Target, a putative regulator of Ras-like GTPase activity (Roadblock/LC7/MglB family) from Rhodanobacteraceae: MSKVRPAKLSRELARKVLEGYGEVAGVQCAVLFSSDGFEIASHAADAAASARLAAIGSSLAALGTALAGEAGLGDFERTTIESNGGAVTIMRVGSSRSMSLAVVAGKDAVLGQLLWATQRCCQALAKLLDP

Starting design, an 88-residue minibinder: NDDDDDLAIFITGIITIFLGVALIFLKIIDEGPNEEEFKEDMGKVKDKFKYYAKKLSPKIKKRLKRLYEEQKARARRFYNRAAAEAAA

This is the structural model for those sequences.
Amino acid sequence: MSKVRPAKLSRELARKVLEGYGEVAGVQCAVLFSSDGFEIASHAADAAASARLAAIGSSLAALGTALAGEAGLGDFERTTIESNGGAVTIMRVGSSRSMSLAVVAGKDAVLGQLLWATQRCCQALAKLLDP
Amino acid sequence: NDDDDDLAIFITGIITIFLGVALIFLKIIDEGPNEEEFKEDMGKVKDKFKYYAKKLSPKIKKRLKRLYEEQKARARRFYNRAAAEAAA
Repeated sequence: MSKVRPAKLSRELARKVLEGYGEVAGVQCAVLFSSDGFEIASHAADAAASARLAAIGSSLAALGTALAGEAGLGDFERTTIESNGGAVTIMRVGSSRSMSLAVVAGKDAVLGQLLWATQRCCQALAKLLDP
Repeated sequence: NDDDDDLAIFITGIITIFLGVALIFLKIIDEGPNEEEFKEDMGKVKDKFKYYAKKLSPKIKKRLKRLYEEQKARARRFYNRAAAEAAA
């Protein structure tokens, strides 16, 4: 049974979760976004940058979903892009598949820790937004 | 063989369509919403869909068409949201 919650309150609560989570070591930016590409909440220094990450991230998640389905593997869960400057990971939030979280971390972050921390954040967001 | 060709064309088609939509979103963010440019850009995505679809067997073509229609609808919702926010 889904709960009805005002969208403004949900964004405010999600922002608080992201802000608290953004203080974990190595995280530079965290953006929660809809499958349609809209930013729902973010912890980022630049609003235009977070909007761009939401747009790109939603398309990457949509592509991942299509590819996982084609391969017979079920639903998309996450994708990670590693570079010499750090990493970005995109994870599905909740079971309703309508939201994802993108997290950007610098090169001082350990990938396993980044993935684990991102999963914890997704679990918190899912409890808040899609119980 | 024919099955291998269909898979490669299908994957290339979905990557091309999804990348095209992502670039449209970035343009809307960077330059603001413009209905005429959106229609023109979505027209280019439609042309890419048609290019790959005609190379596919009917079963696989139907799957690509479904994905294209989903991306078309998603792009319109993104545009409409951006246009409404710009007017406010």

The site is a largely nonpolar helical surface running from target A48 to E70, with charges at R52 and E70, beside a loop spanning S35 to F38. The binder's first helix lies against the helical surface, and its third helix reaches from E70 to the loop. All structures and binding outcomes described here are computed, not measured. Each trial alters the template, the best design up to that point.

## Trial 1: A22M/R81H

A22M/R81H is predicted to strengthen binding to the target. Binder A22 only grazes target S59, whereas the longer methionine packs against both I56 and S59. H81 keeps the arginine's contact with target F38 without placing a like charge near target R11. Either effect could account for the gain, and both changes enter the template.

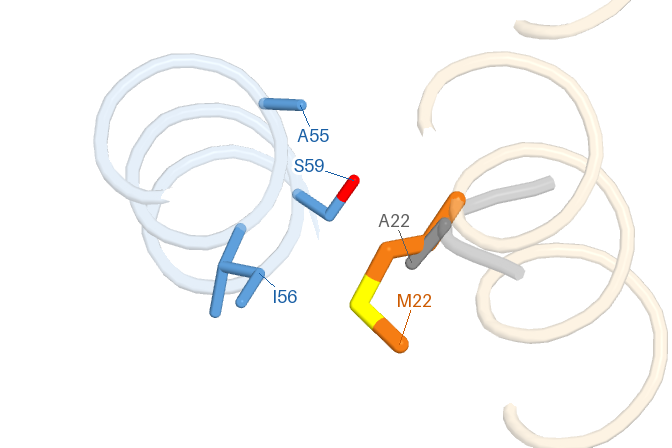
A22M beside target A55, I56 and S59, with the old side chain gray, the new one orange and target residues blue. Here and below, any dashes link polar atoms that lie close in one sampled model; the discussion ignores those that don't recur across predictions.

## Trial 2: R74Y/H81W

The binder with R74Y/H81W is expected to bind far less avidly than the template, and both changes are dropped. Binder R74 rests on target D36 and hydrogen-bonds to the S35 backbone and to S58, while H81 touches F38. The variant has no reliable placement, plausibly because tyrosine cannot reproduce arginine's spread of hydrogen bonds, though the bulky tryptophan may also interfere.

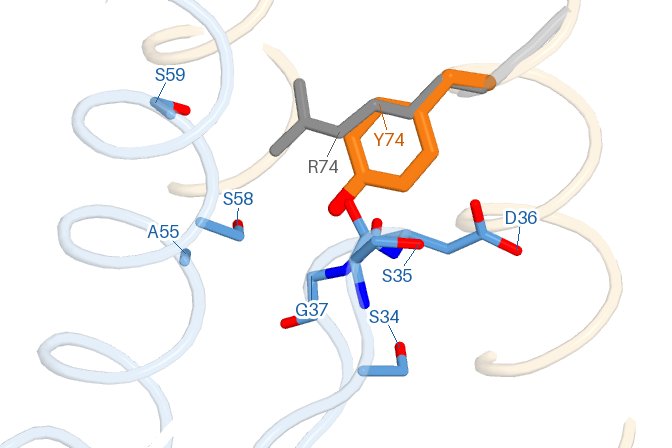
R74Y, laid onto the earlier design's pose, near target S35, D36, S58 and S59.

## Trial 3: I29T/R77Y

With I29T/R77Y in place, predicted binding is much weaker, and the template stands. Binder I29 covers target A51 and R52, and R77 forms a salt bridge with D36. Threonine makes the first contact more polar and tyrosine removes the charge from the second. No dependable complex emerges, and the two effects cannot be separated.

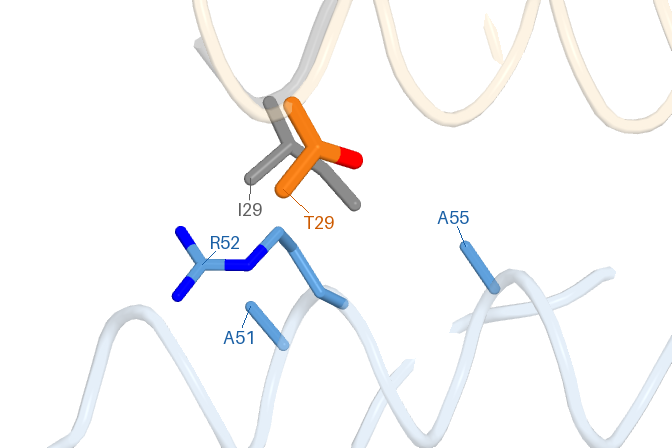
I29T beside target A51, R52 and A55.

## Trial 4: L67F/R74E

L67F/R74E sharply weakens predicted binding, leaves the binder's position uncertain and is discarded. Glutamate cannot donate the hydrogen bonds of binder R74, and it would bring a negative charge close to target D36. Phenylalanine may also crowd target A66, against which binder L67 sits.

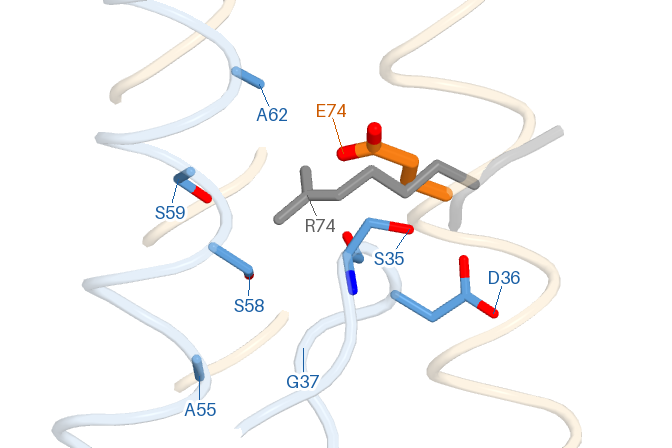
R74E near target S35, D36, S58 and S59.

## Trial 5: F10L/D41N/R63F/H81R

The binder with F10L/D41N/R63F/H81R is predicted to bind less avidly than the template, which is retained. Both binder F10 and R63 engage target E70, the first by packing and the second through a salt bridge that phenylalanine cannot form. H81R restores the arginine that lay near target R11, while binder D41 has no lasting target contact. The electrostatic changes are plausible causes, but the model is too uncertain to show new contacts.

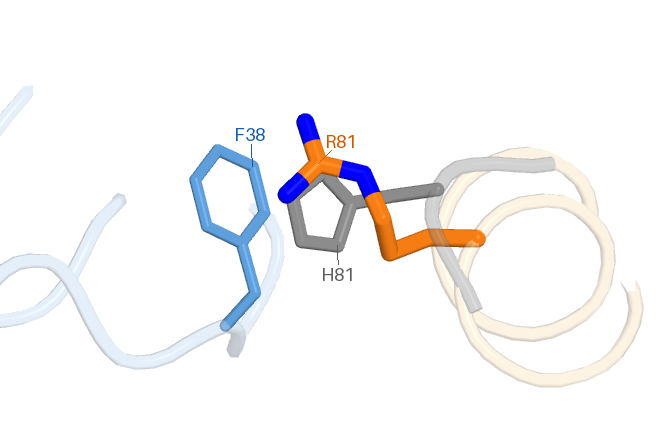
H81R beside target F38.

## Trial 6: F18L/E85A

With F18L/E85A in place, computed binding is about the same as for the template, so neither change is adopted. Leucine at binder position 18 meets target A62 and L63 just as phenylalanine does, suggesting that this nonpolar patch does not require an aromatic ring. Alanine at 85 gives up only a marginal contact with target R11.

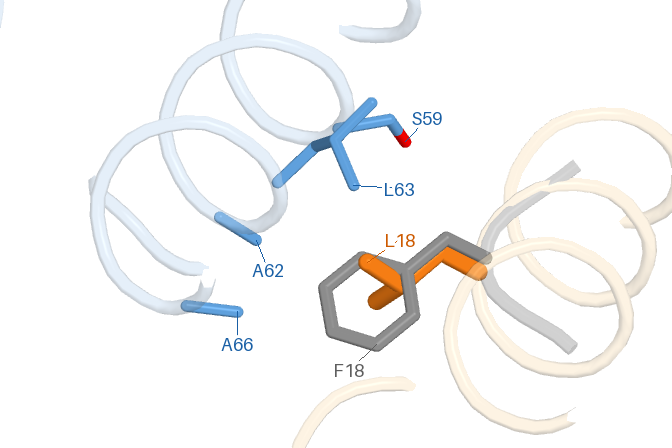
F18L beside target S59, A62, L63 and A66.

## Trial 7: F10R/F18L

F10R/F18L leaves predicted binding essentially unchanged, and the template stays. Binder R10 preserves the packing against target E70 and adds a salt bridge to it, while L18 again covers A62 and L63. Elsewhere, binder F78 loses contact with target F38. That loss may offset the new bridge, or a further positive charge may add little where binder R63 already pairs with E70.

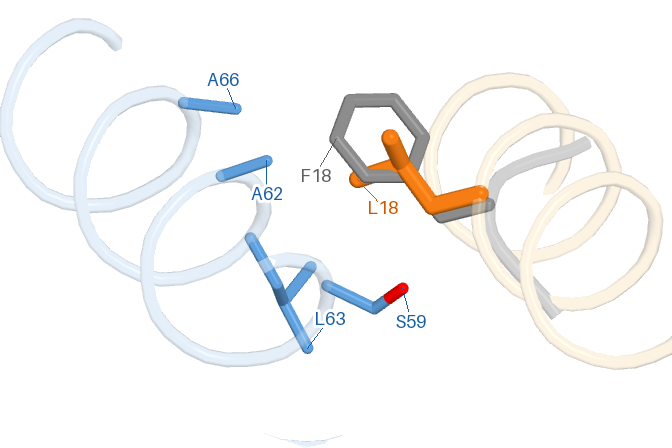
F18L near target A62 and L63.

## Trial 8: M22R/D30E

The binder with M22R/D30E is expected to bind much less avidly, and the pair is set aside. Arginine puts a charge where binder M22 lies against target I56 and S59, a setting likely to favor a nonpolar chain. Glutamate retains the charge of D30 but could disturb the geometry of its salt bridge with target R52. No trustworthy pose is available to test either explanation.

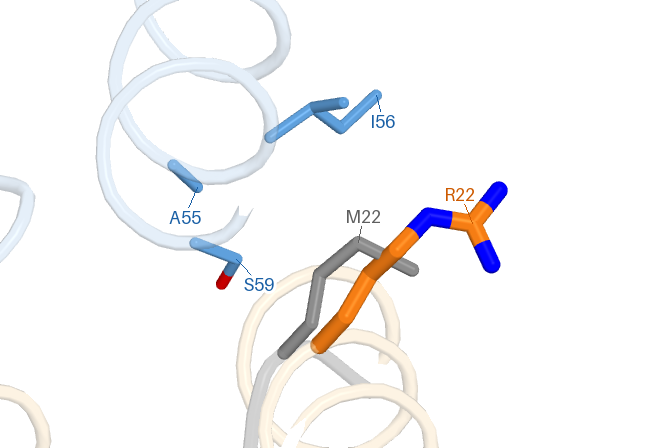
M22R beside target A55, I56 and S59.

## Trial 9: F18W/L26M/I29L/H81K

With F18W/L26M/I29L/H81K in place, predicted binding is far weaker, no clear binding mode remains, and the template is kept. Three of the changes reshape the nonpolar face of the first helix, which covers target A51, R52, I56, A62 and L63. Tryptophan may be too large at binder position 18, and lysine at 81 could return a positive charge to the vicinity of target R11.

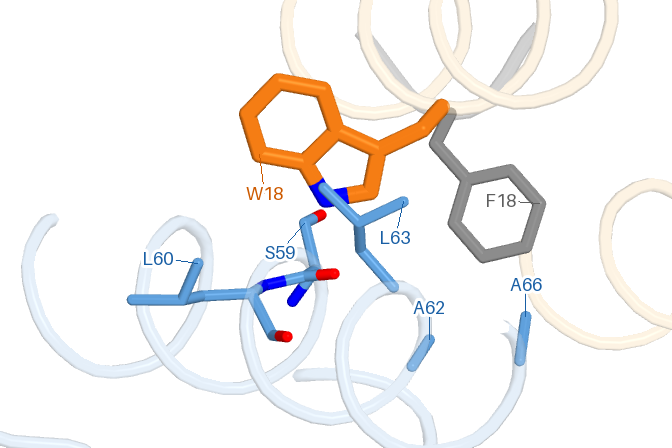
F18W near target S59, A62, L63 and A66.

## Trial 10: L7F/F78Y

L7F/F78Y strengthens predicted binding, and both changes are carried forward. Binder position 7 has no persistent target contact with either side chain. At 78, phenylalanine packs against target G37 and F38, whereas tyrosine keeps only G37, whose lack of a side chain lets a ring approach the loop backbone. These contacts do not explain the improvement.

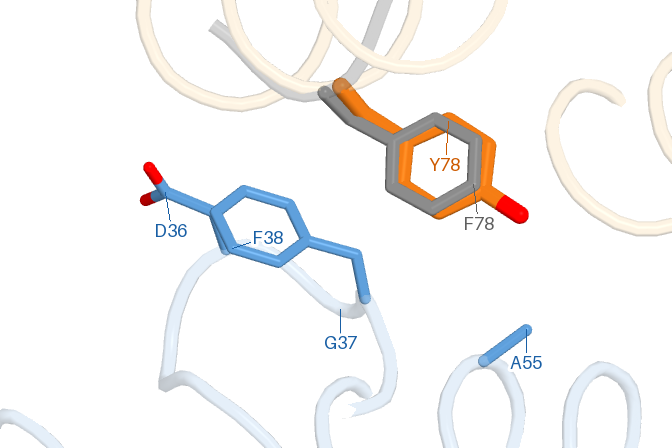
F78Y beside target D36, G37, F38 and A55.

## Trial 11: F25L/L26A/Q71R/R77H

The binder with F25L/L26A/Q71R/R77H is predicted to bind far less avidly, cannot be placed reliably and is not pursued. The smaller side chains at binder positions 25 and 26 would cover less of target A55, R52 and I56. Histidine, shorter and mostly neutral, is a poor substitute for R77 in the salt bridge with target D36. Arginine also adds a charge at 71, where glutamine only brushes target A62.

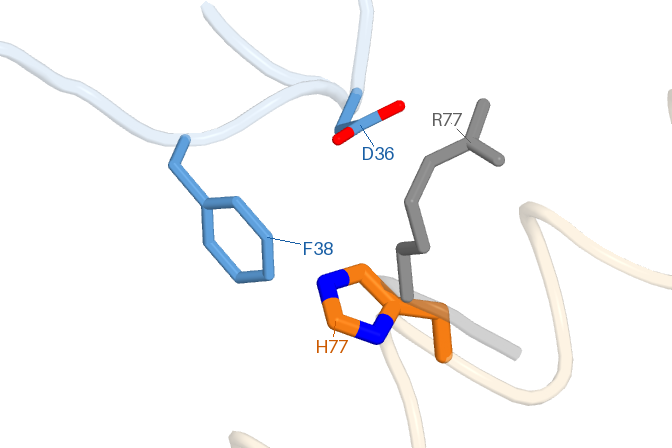
R77H beside target D36 and F38.

## Trial 12: R63V/Y78N

With R63V/Y78N in place, modelled binding is weaker than for the template, which remains in use. Binder V63 scarcely reaches target E70, so the salt bridge disappears. N78 trades the ring's contact with target G37 for packing on D36 and a hydrogen bond to its backbone. Binder F25 now reaches G37, while R74 stops packing against S58. The new contacts apparently do not make up for those lost.

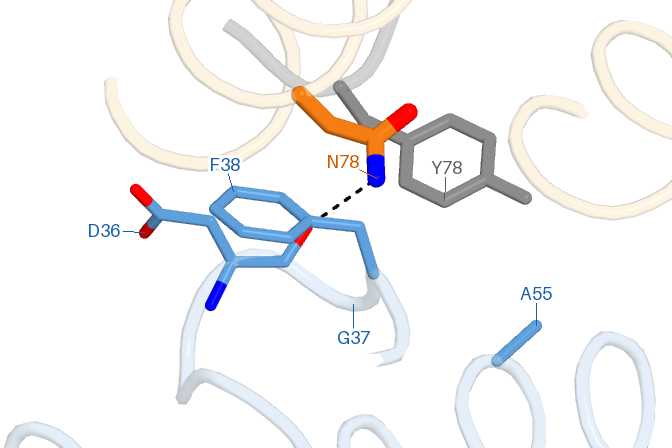
Y78N beside target D36, G37, F38 and A55.

## Trial 13: I29D/R74L

I29D/R74L greatly weakens predicted binding and is rejected, with no credible pose for the variant. Leucine has no side-chain donors to replace the hydrogen bonds from binder R74 to target S35, S58 and S59. Aspartate at 29 might pair with target R52, but it also replaces a nonpolar contact on A51 with a charge.

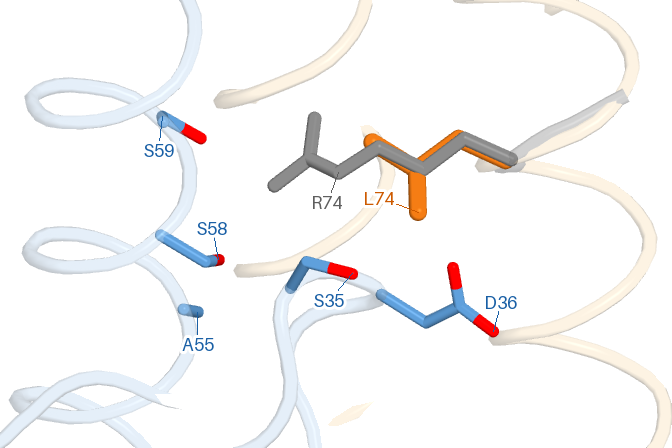
R74L, superimposed on the earlier design's pose, near target S35, D36, S58 and S59.

## Trial 14: R74T/H81A

The binder with R74T/H81A is expected to bind much less avidly, so the template is unchanged. Threonine is probably too short to span target S35, S58 and S59 as binder R74 does, and alanine offers little surface to F38. The complex is again poorly defined. Aromatic, acidic, aliphatic and small polar replacements of R74 have now all shared this result, although each comes with a second change.

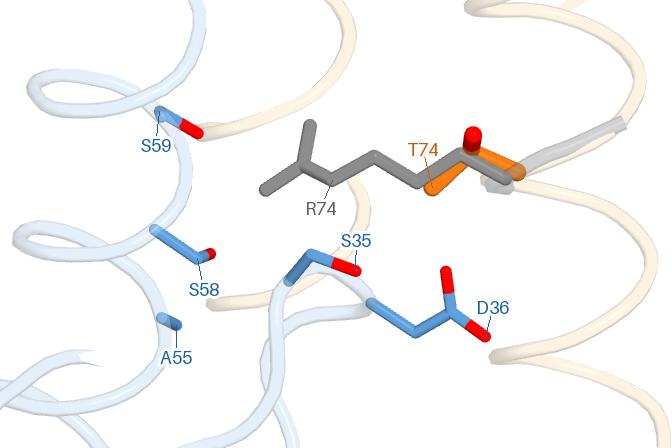
R74T near target S35, D36, A55, S58 and S59.

## Trial 15: I29V/Q71E

With I29V/Q71E in place, predicted binding is stronger, and this variant becomes the template. Binder V29 remains nonpolar and β-branched, keeping the contact with target A51 but releasing R52. E71, like the glutamine before it, only skims target A62, and binder R74 loses its packing against S58. No added contact accounts for the gain, which cannot be assigned to either change.

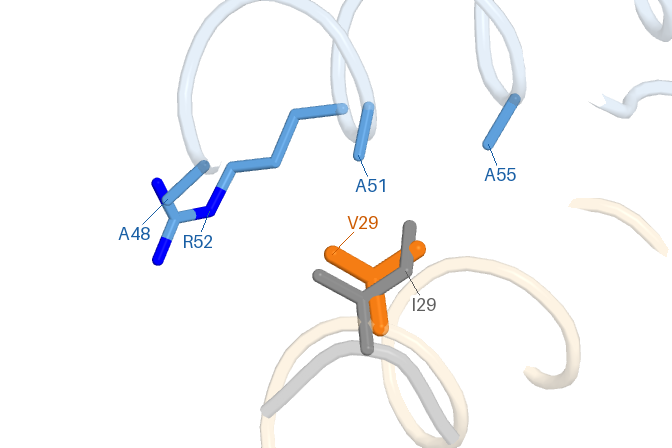
I29V beside target A48, A51, R52 and A55.

## Trial 16: L26H/V29R/D30S/Y78F

L26H/V29R/D30S/Y78F is predicted to weaken binding severely and is not retained. Binder H26 keeps target I56 but loses R52, S30 gives up the salt bridge to R52, and R29 packs against A51 and R52. The target arginine thus exchanges an acidic partner for a like-charged neighbor, a likely source of the decline. Binder L67 also leaves target A66. Broader packing by binder F78 on target D36, G37 and A55, and by M22 on L60, does not compensate.

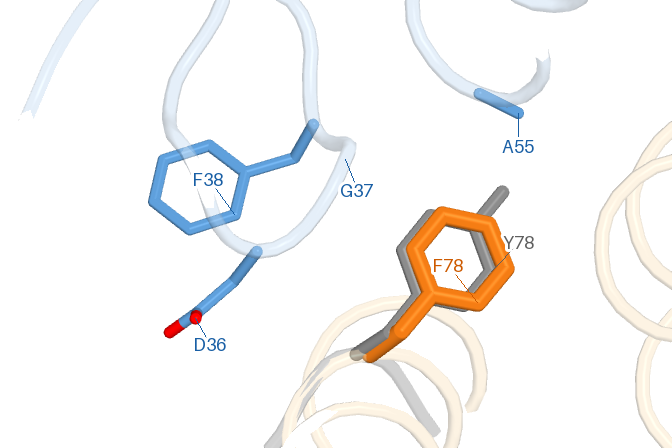
Y78F beside target D36, G37, F38 and A55.

## Trial 17: F10L/L19A/K48L/A82L

The binder with F10L/L19A/K48L/A82L is predicted to bind more avidly than the template, and all four changes are kept. Binder L10 packs against target E70 as phenylalanine does, and its neighbor I11 gains a nonpolar contact with target L67. Binder positions 19, 48 and 82 make no sustained target contact before or after, so any contribution is probably indirect. F10L also appears in trial 5, so its presence alone does not decide the outcome.

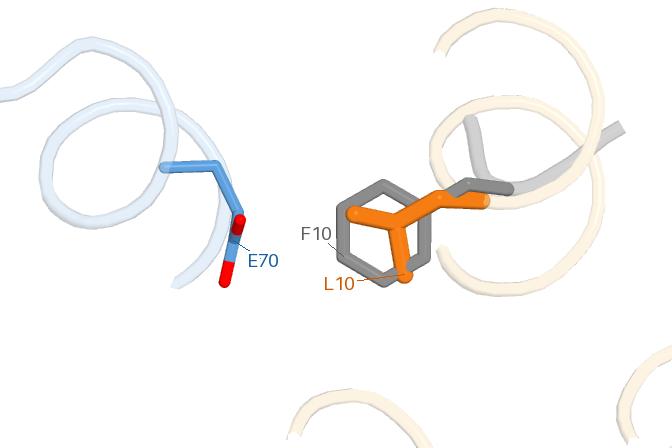
F10L beside target E70.

## Final design and requirements of the site

The best design comes from trial 17 and carries L7F/F10L/L19A/A22M/I29V/K48L/Q71E/F78Y/R81H/A82L. It is predicted to bind far more strongly than the starting design, through a confidently modelled interface.

Final sequence: NDDDDDFAILITGIITIFAGVMLIFLKIVDEGPNEEEFKEDMGKVKDLFKYYAKKLSPKIKKRLKRLYEEEKARARRYYNHLAAEAAA

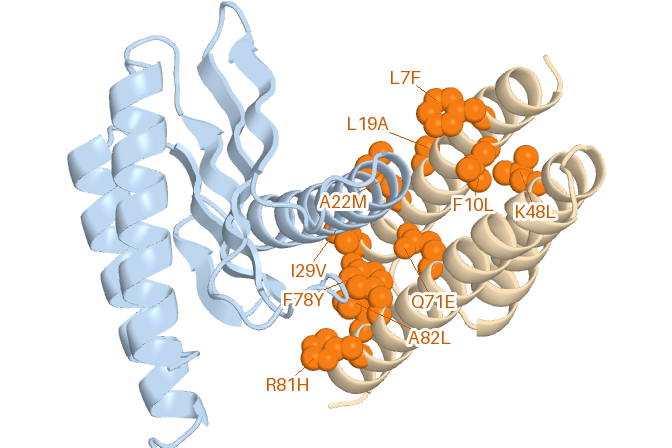
The final complex, with the target pale blue, the binder pale orange and side chains that differ from the start as orange spheres.

The predictions favor a nonpolar stripe along the binder's first helix: I11 on target L67, F18 on A62, L63 and A66, M22 on I56 and S59, F25 on A55, L26 on R52 and I56, and a compact V29 on A51. Leucine appears acceptable at 18, and position 10 accommodates leucine, phenylalanine or arginine against target E70. Opposite charges secure the two ends, with binder D30 paired to target R52 and binder R63 to E70, while binder L67 adds packing on A66.

At the target loop, the models favor binder R74 for hydrogen bonds to S58 and the backbone of S35 and D36, R77 for a salt bridge to D36, an aromatic ring at 78 over G37, and histidine at 81 against F38. Because every trial combines changes, these individual preferences remain inferences. The predictions argue against replacing R74, removing any of the three salt bridges, introducing polar or charged side chains at binder positions 22, 26 or 29, or placing a positive charge at 81, near target R11.